A Nanobody Against a Veillonella Pleckstrin Homology Domain Protein

The surface covered by the nanobody consisted mostly of beta strands and adjoining loops, with charged side chains lying among hydrophobic ones. It belonged to a bacterial Pleckstrin homology domain-containing protein from Veillonella. All structures and binding effects described here were predicted by computation, and none was measured.

Target sequence: MLNYVESGTKKELYSHVLFDEAICFEFNAPRDVLVVTDKKIIAIDVQGLTGKKKEVLVIPFSKITAFSTETAGTFDFDLEVKIWASGIGLVEFTFLKGVKNFTELTKHLAKHIV

Starting nanobody sequence: QVQLVESGGGLVQAGGSLRLSCAASGIEGLAYRAAWYRQDPGKQRALVARISVLGSTEYDDSVKGRFTISRDNAKNTVHLQMNSLKPEDTAVYYCNARIFMQPPEYWGQGTQVTVSS

Backbone model:
Amino acid sequence: MLNYVESGTKKELYSHVLFDEAICFEFNAPRDVLVVTDKKIIAIDVQGLTGKKKEVLVIPFSKITAFSTETAGTFDFDLEVKIWASGIGLVEFTFLKGVKNFTELTKHLAKHIV
Amino acid sequence: QVQLVESGGGLVQAGGSLRLSCAASGIEGLAYRAAWYRQDPGKQRALVARISVLGSTEYDDSVKGRFTISRDNAKNTVHLQMNSLKPEDTAVYYCNARIFMQPPEYWGQGTQVTVSS
């Protein structure tokens, strides 16, 4: 599950896809990194046969067709953000219940996905 | 619940072809990466082929040019086209998937491929 960290904490994993933009949020899980800038979402999924391979998915806000957020229900002890983007399908981000800056993240997405 | 079911294995003569299929349920519309692994008796599972969320592929050196992994997102199926089969390709083949940015990995029960000389 994703937890809030100071922006730039794992910048070595995503610096090659940052261009003239501000890092607004960073969240980490043991194998995953989520970065949100003023232009796009950067999702990094560590995978591979030896654990050396990383998949870096960049989703510009302009390519997002919809997003949703869910707070924890009776069944869940976590928070979710769902992103629908053309050609990719549904991408789900799961956050620790009570994760820092979840409301601010939601506002940021609502502001930029128009 | 996510389930993976392999099919298409069997007995084939060397030089022949097989097409393995993996039907995925419980992942409809989700972004996921998929792979085929093989297992020899007494050994750990080894990667044969992988396809990323965006469709880029990676192959073990022993199968490059002979095997092709593909995915049909509309049907939630993953395929391994196995051409120019050799006796050393004989193994149990497993379908593997992981939903992007989610912790669990999913495995099928495996399908036997046997290549006779």

Residues are numbered sequentially along each chain, not by an antibody scheme, and all mutations were in the binder. Each mutant was made from and compared with the template, the best design up to that point.

The first mutant was Arg33His/Phe100Trp. In CDR1, Arg33 had formed a salt bridge with target Asp45, while Phe100 in CDR3 had rested on target Ala43, Asp45, Glu55, Leu57 and Val91. The pair was predicted to diminish binding sharply. No reliable pose emerged, so the lost charge and the larger ring could not be judged separately.

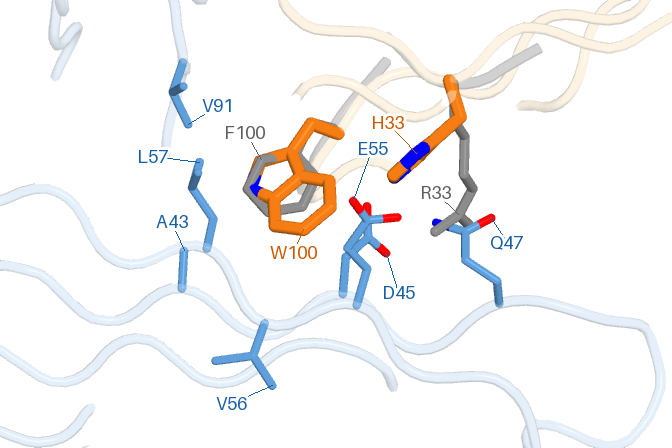
Arg33His/Phe100Trp near target Asp45, Gln47, Glu55 and Leu57, with old side chains in gray, new ones in orange and target residues in blue. Dashes in these pictures mark polar contacts in a single prediction; only those that persist from model to model count as bonds in the text.

Leu30Arg/Arg33Tyr altered two CDR1 residues. Leu30 had lain against target Leu90 and Glu92, and Arg33, though paired with target Asp45, had sat near the like charge of target Arg31. Predicted binding was improved, and this mutant became the template. Arg30 kept the Leu90 contact and formed a salt bridge with Glu92, while Tyr33 hydrogen-bonded to Asp45 and packed against target Gln47 and Glu55. Better charge matching at either site may have contributed.

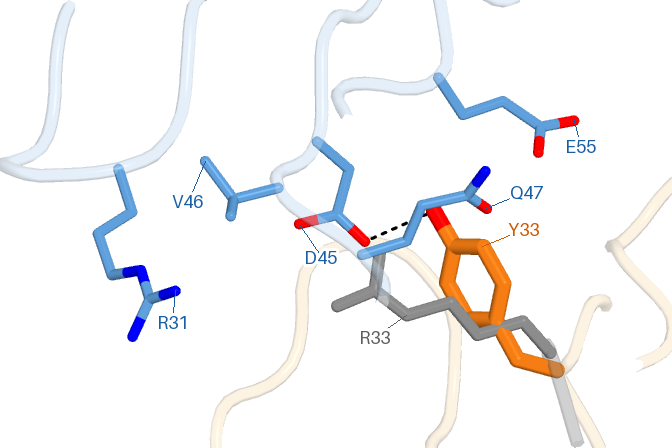
Arg33Tyr beside target Arg31, Asp45, Gln47 and Glu55.

In CDR2, Arg50Lys/Leu54Ile replaced an arginine that hydrogen-bonded to target Gln47, close to target Lys53, and a leucine that touched target Leu57. Predicted binding was essentially unchanged, and the template was kept. Lys50 preserved the hydrogen bond and Ile54 leaned on target Ile88 instead, apparently an even exchange.

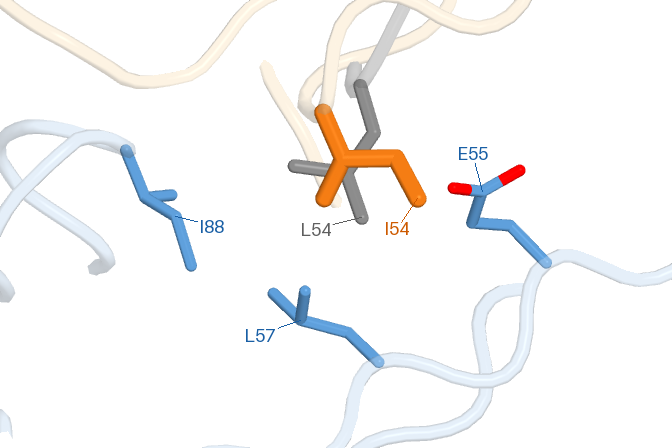
Leu54Ile with target Glu55, Leu57 and Ile88.

Val53Tyr/Phe100Lys combined a change at a CDR2 valine that only grazed target Glu55 and Ile88 with one at the ring lying between target Ala43, Asp45, Glu55, Leu57 and Val91. The mutant was expected to bind about as well as the template and was not retained. Tyr53 hydrogen-bonded to Glu55, and Lys100 formed salt bridges with Asp45 and Glu55 while still touching Leu57 and Val91. These polar gains may have been offset by the cost of burying a charge.

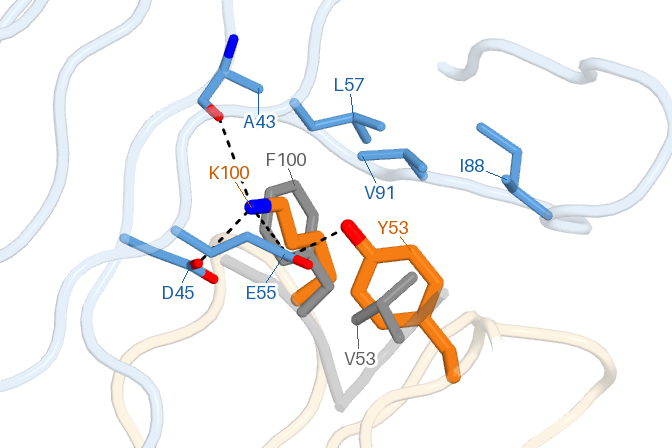
Val53Tyr/Phe100Lys among target Asp45, Glu55, Leu57, Ile88 and Val91.

Arg98Lys changed a CDR3 residue that paired with target Asp45 and hydrogen-bonded to the backbone of target Val46. It was predicted to stabilize the complex and was carried forward. Lys98 kept only the salt bridge, but binder Val53 gained packing and a backbone hydrogen bond with target Glu55. The slimmer cation may have let neighboring loops settle more closely.

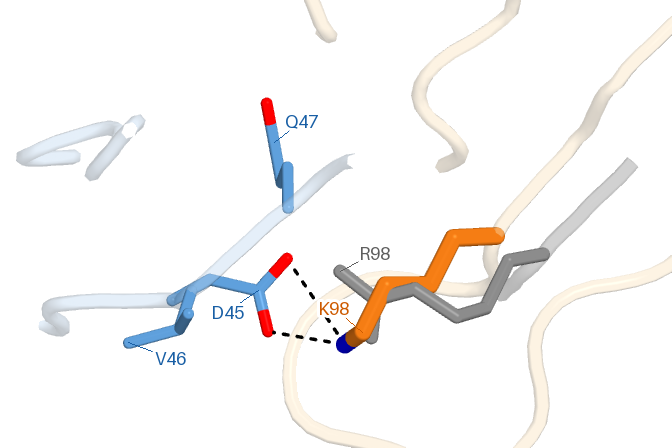
Arg98Lys near target Asp45, Val46 and Gln47.

Lys98Asn then replaced that partner of target Asp45 with a short amide. This mutant was expected to be a weaker binder. Asn98 made no lasting contact with the target, and the contacts of binder Val53 with target Glu55 faded, suggesting that position 98 needed reach and positive charge.

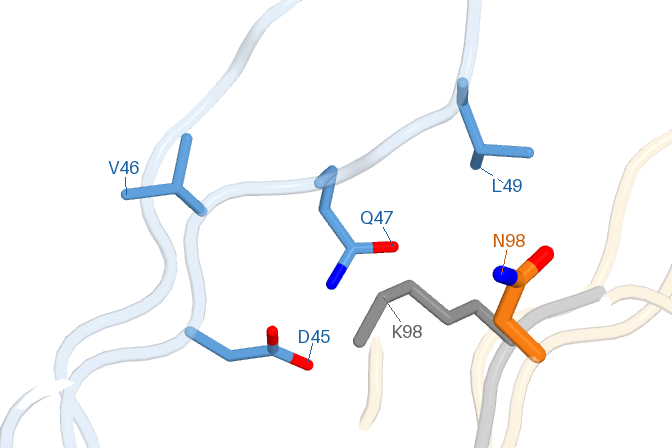
Lys98Asn with target Asp45, Val46, Gln47 and Leu49.

Met101Gly removed a CDR3 side chain that had nestled among target Leu2, Asp32, Ala43, Asp45 and Phe93. Predicted binding was reduced. The backbone hydrogen bond to Asp45 survived but the packing vanished, so the methionine's value probably lay in filling this partly hydrophobic site.

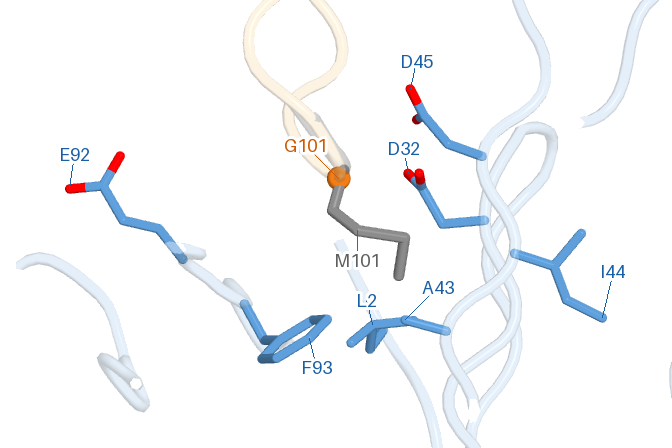
Met101Gly amid target Leu2, Asp32, Ala43, Asp45 and Phe93.

Ser52Pro affected a CDR2 residue that merely brushed target Glu55. The mutation was predicted to boost binding and entered the template. Pro52 itself made little contact, but binder Leu54 gained a backbone hydrogen bond to Glu55, and framework Tyr37 bonded to the backbone of target Leu49. Proline restricts the main chain and may have held CDR2 in a suitable shape.

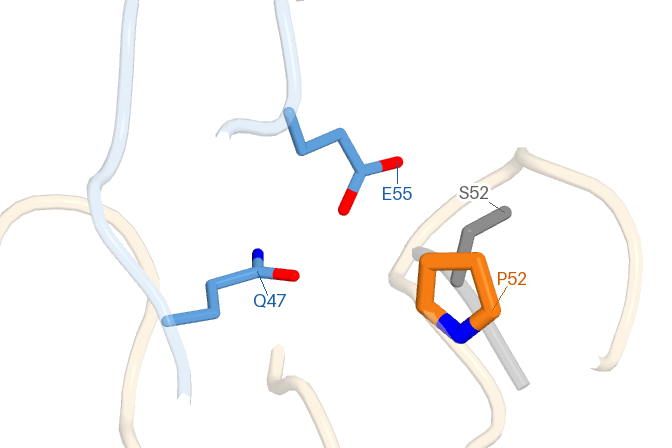
Ser52Pro near target Gln47 and Glu55.

Arg30Met/Glu58Leu substituted hydrophobic residues for the salt-bridge partners of target Glu92 and Lys53, respectively. The combination was predicted to destabilize the complex. Both new side chains scarcely reached the target. Loss of the ion pairs was the likely cause, although their individual shares were unknown.

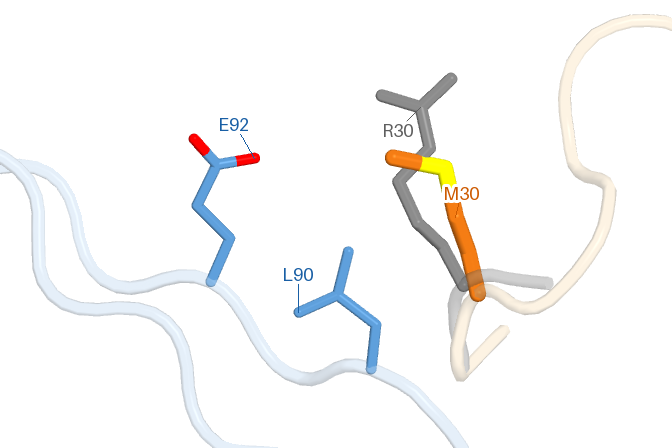
Arg30Met beside target Leu90 and Glu92.

In Gly29Ala/Arg30Glu, the glycine had shared a main-chain hydrogen bond with target Leu90, and the arginine had contacted target Leu90 and Glu92. Predicted binding was greatly reduced, and the mutant could not be placed with confidence. A carboxylate facing Glu92 would plausibly be repelled, but the added methyl group might also have disturbed the loop.

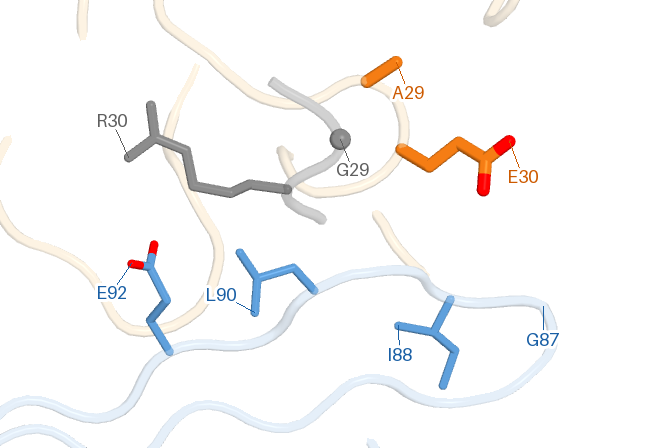
Gly29Ala/Arg30Glu laid onto the template's pose, near target Ile88, Leu90 and Glu92.

Val53Ile lengthened a residue that packed against target Glu55 and bonded to it through the backbone. It was predicted to diminish binding. Ile53 kept both interactions, so its own contacts did not explain the result. Binder Phe100 lost touch with Glu55, however, perhaps reflecting a small shift in fit.

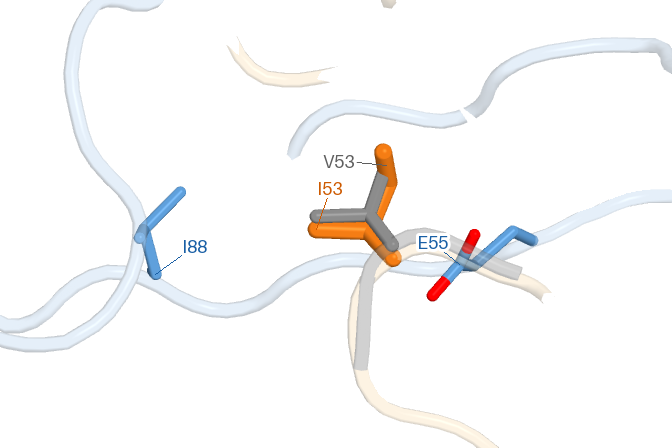
Val53Ile with target Glu55 and Ile88.

Ala31Leu/Leu54Ile changed an alanine whose main chain bonded to target Leu90 and a leucine that covered target Leu57 and Ile88. Predicted binding stayed about level, and the template stood. Binder residues 29 and 31 lost their main-chain bonds to Leu90, and Ile54 lost Leu57. Meanwhile, binder Lys98 reached target Asp32 and binder Met101 reached target Leu34 and Ile44, which may have compensated.

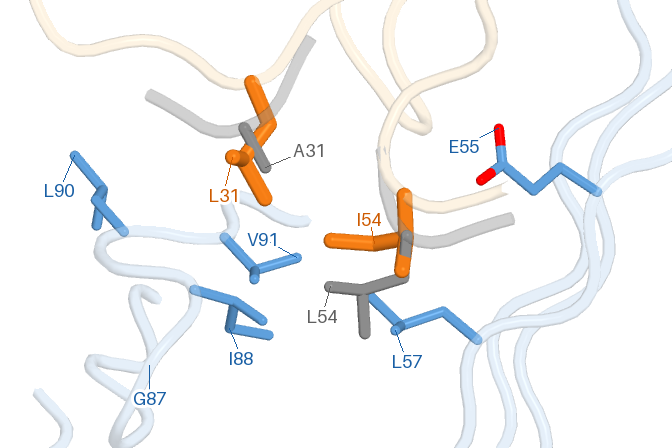
Ala31Leu/Leu54Ile near target Leu57, Ile88, Leu90 and Val91.

Leu54His placed a polar ring where the leucine had met target Leu57 and Ile88. It was predicted neither to boost nor to diminish binding appreciably, and was set aside. His54 gave up that packing but kept the backbone bond to target Glu55, implying that the side chain mattered little.

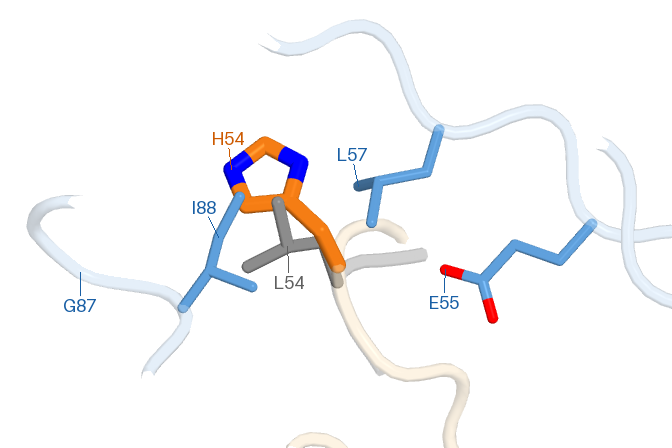
Leu54His with target Glu55, Leu57 and Ile88.

Arg30Thr/Gly55Arg removed the arginine paired with target Glu92 and added one in CDR2, where the glycine had made a backbone bond to target Glu55. A weaker binder was expected. Thr30 barely reached target Leu90, and Arg55 lay against Glu55 without forming a salt bridge. The missing Glu92 pair may again have been costly, as may a positive charge near target Lys53.

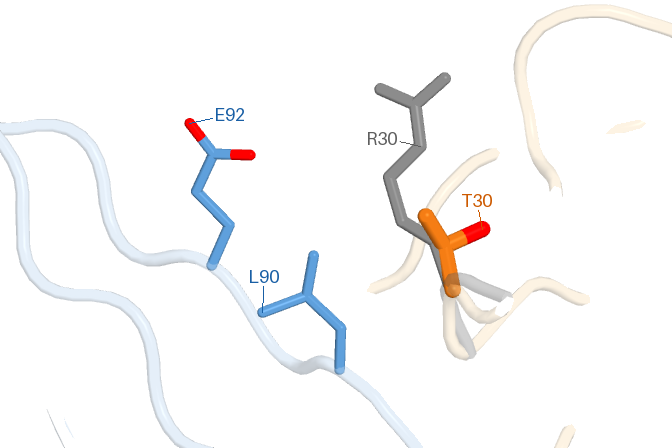
Arg30Thr beside target Leu90 and Glu92.

Arg50Ser/Gly55Asp changed the same glycine, along with the arginine that hydrogen-bonded to target Gln47. This mutant was expected to be a stronger binder and became the template. Ser50 had no persistent target contact, whereas Asp55 kept the backbone bond to target Glu55 and formed a salt bridge with target Lys53. A more negative CDR2 probably suited that lysine, though neither mutation was tested alone.

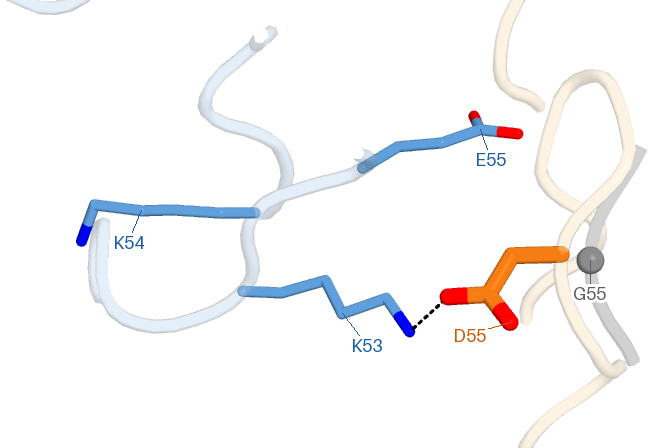
Gly55Asp near target Lys53, Lys54 and Glu55.

Val53Ala/Ser56Thr trimmed the valine resting on target Glu55 and enlarged a serine that only skimmed target Lys53. The pair was predicted to destabilize the complex severely. Ala53 kept its backbone bond, but both it and binder Asp55 stopped packing against Glu55, and Thr56 found no steady partner. A loosened CDR2 was a possible cause, although these changes hardly explained the size of the effect.

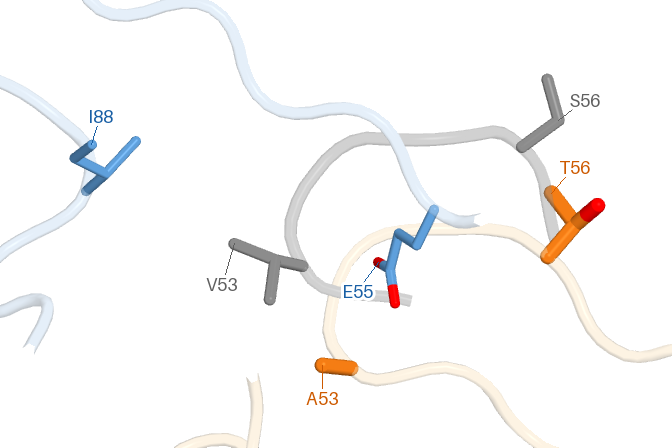
Val53Ala/Ser56Thr with target Glu55 and Ile88.

Asp55Ala/Met101Tyr replaced the aspartate paired with target Lys53 and the methionine seated among target Asp32, Ala43, Asp45 and Phe93. Predicted binding fell steeply. Ala55 lost the salt bridge, while Tyr101 spread further, hydrogen-bonding to the backbone of target Val33 and Leu34, and binder Gln102 lost its bond to target Thr94. The lost ion pair, strain from the larger ring, or both may have outweighed the added contacts.

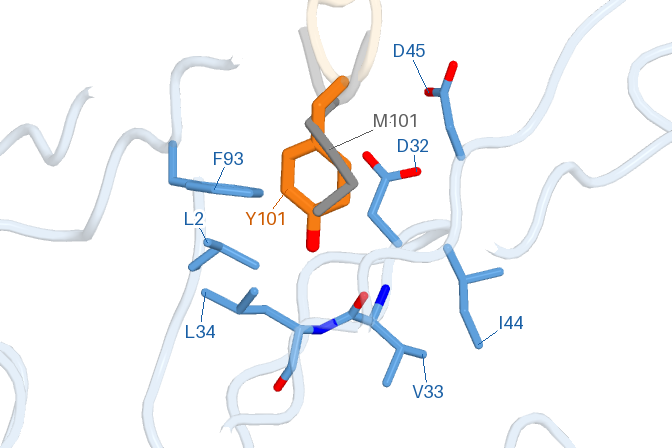
Met101Tyr among target Asp32, Val33, Leu34, Ile44 and Phe93.

The best design overall was therefore the template obtained with Arg50Ser/Gly55Asp. It carried Leu30Arg/Arg33Tyr/Arg50Ser/Ser52Pro/Gly55Asp/Arg98Lys, had a confidently modelled interface, and was expected to be a far stronger binder than the starting nanobody.

Final nanobody sequence: QVQLVESGGGLVQAGGSLRLSCAASGIEGRAYYAAWYRQDPGKQRALVASIPVLDSTEYDDSVKGRFTISRDNAKNTVHLQMNSLKPEDTAVYYCNAKIFMQPPEYWGQGTQVTVSS

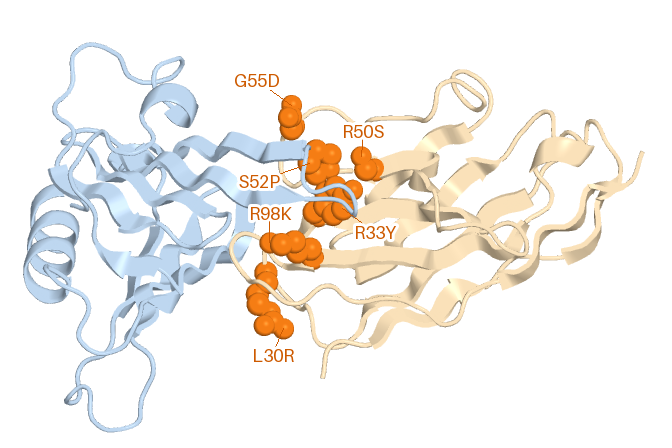
The final complex, with the target in pale blue, the binder in pale orange and side chains that differ from the start as orange spheres.

Taken together, the predictions favored a binder that met the target's charges with opposite ones: arginine at position 30 for target Glu92, lysine at 98 for target Asp45, and acidic residues at 55 and 58 for target Lys53. Of these, only position 98 was varied alone. The favored design also had tyrosine at 33 against target Gln47, a small serine at 50, proline at 52, and valine at 53 against target Glu55. In CDR3, a flexible hydrophobic methionine at 101 filled the site by target Ala43 and Phe93, beside Phe100 on target Leu57 and Val91.

Position 54 tolerated different side chains, and lysine at 100 was tolerated together with tyrosine at 53. The predictions argued against a short neutral residue at 98, glycine at 101 and isoleucine at 53. On the less certain evidence of double mutants, they also disfavored giving up the salt bridges at 30, 55 and 58, shrinking Val53, or introducing larger rings at 100 and 101.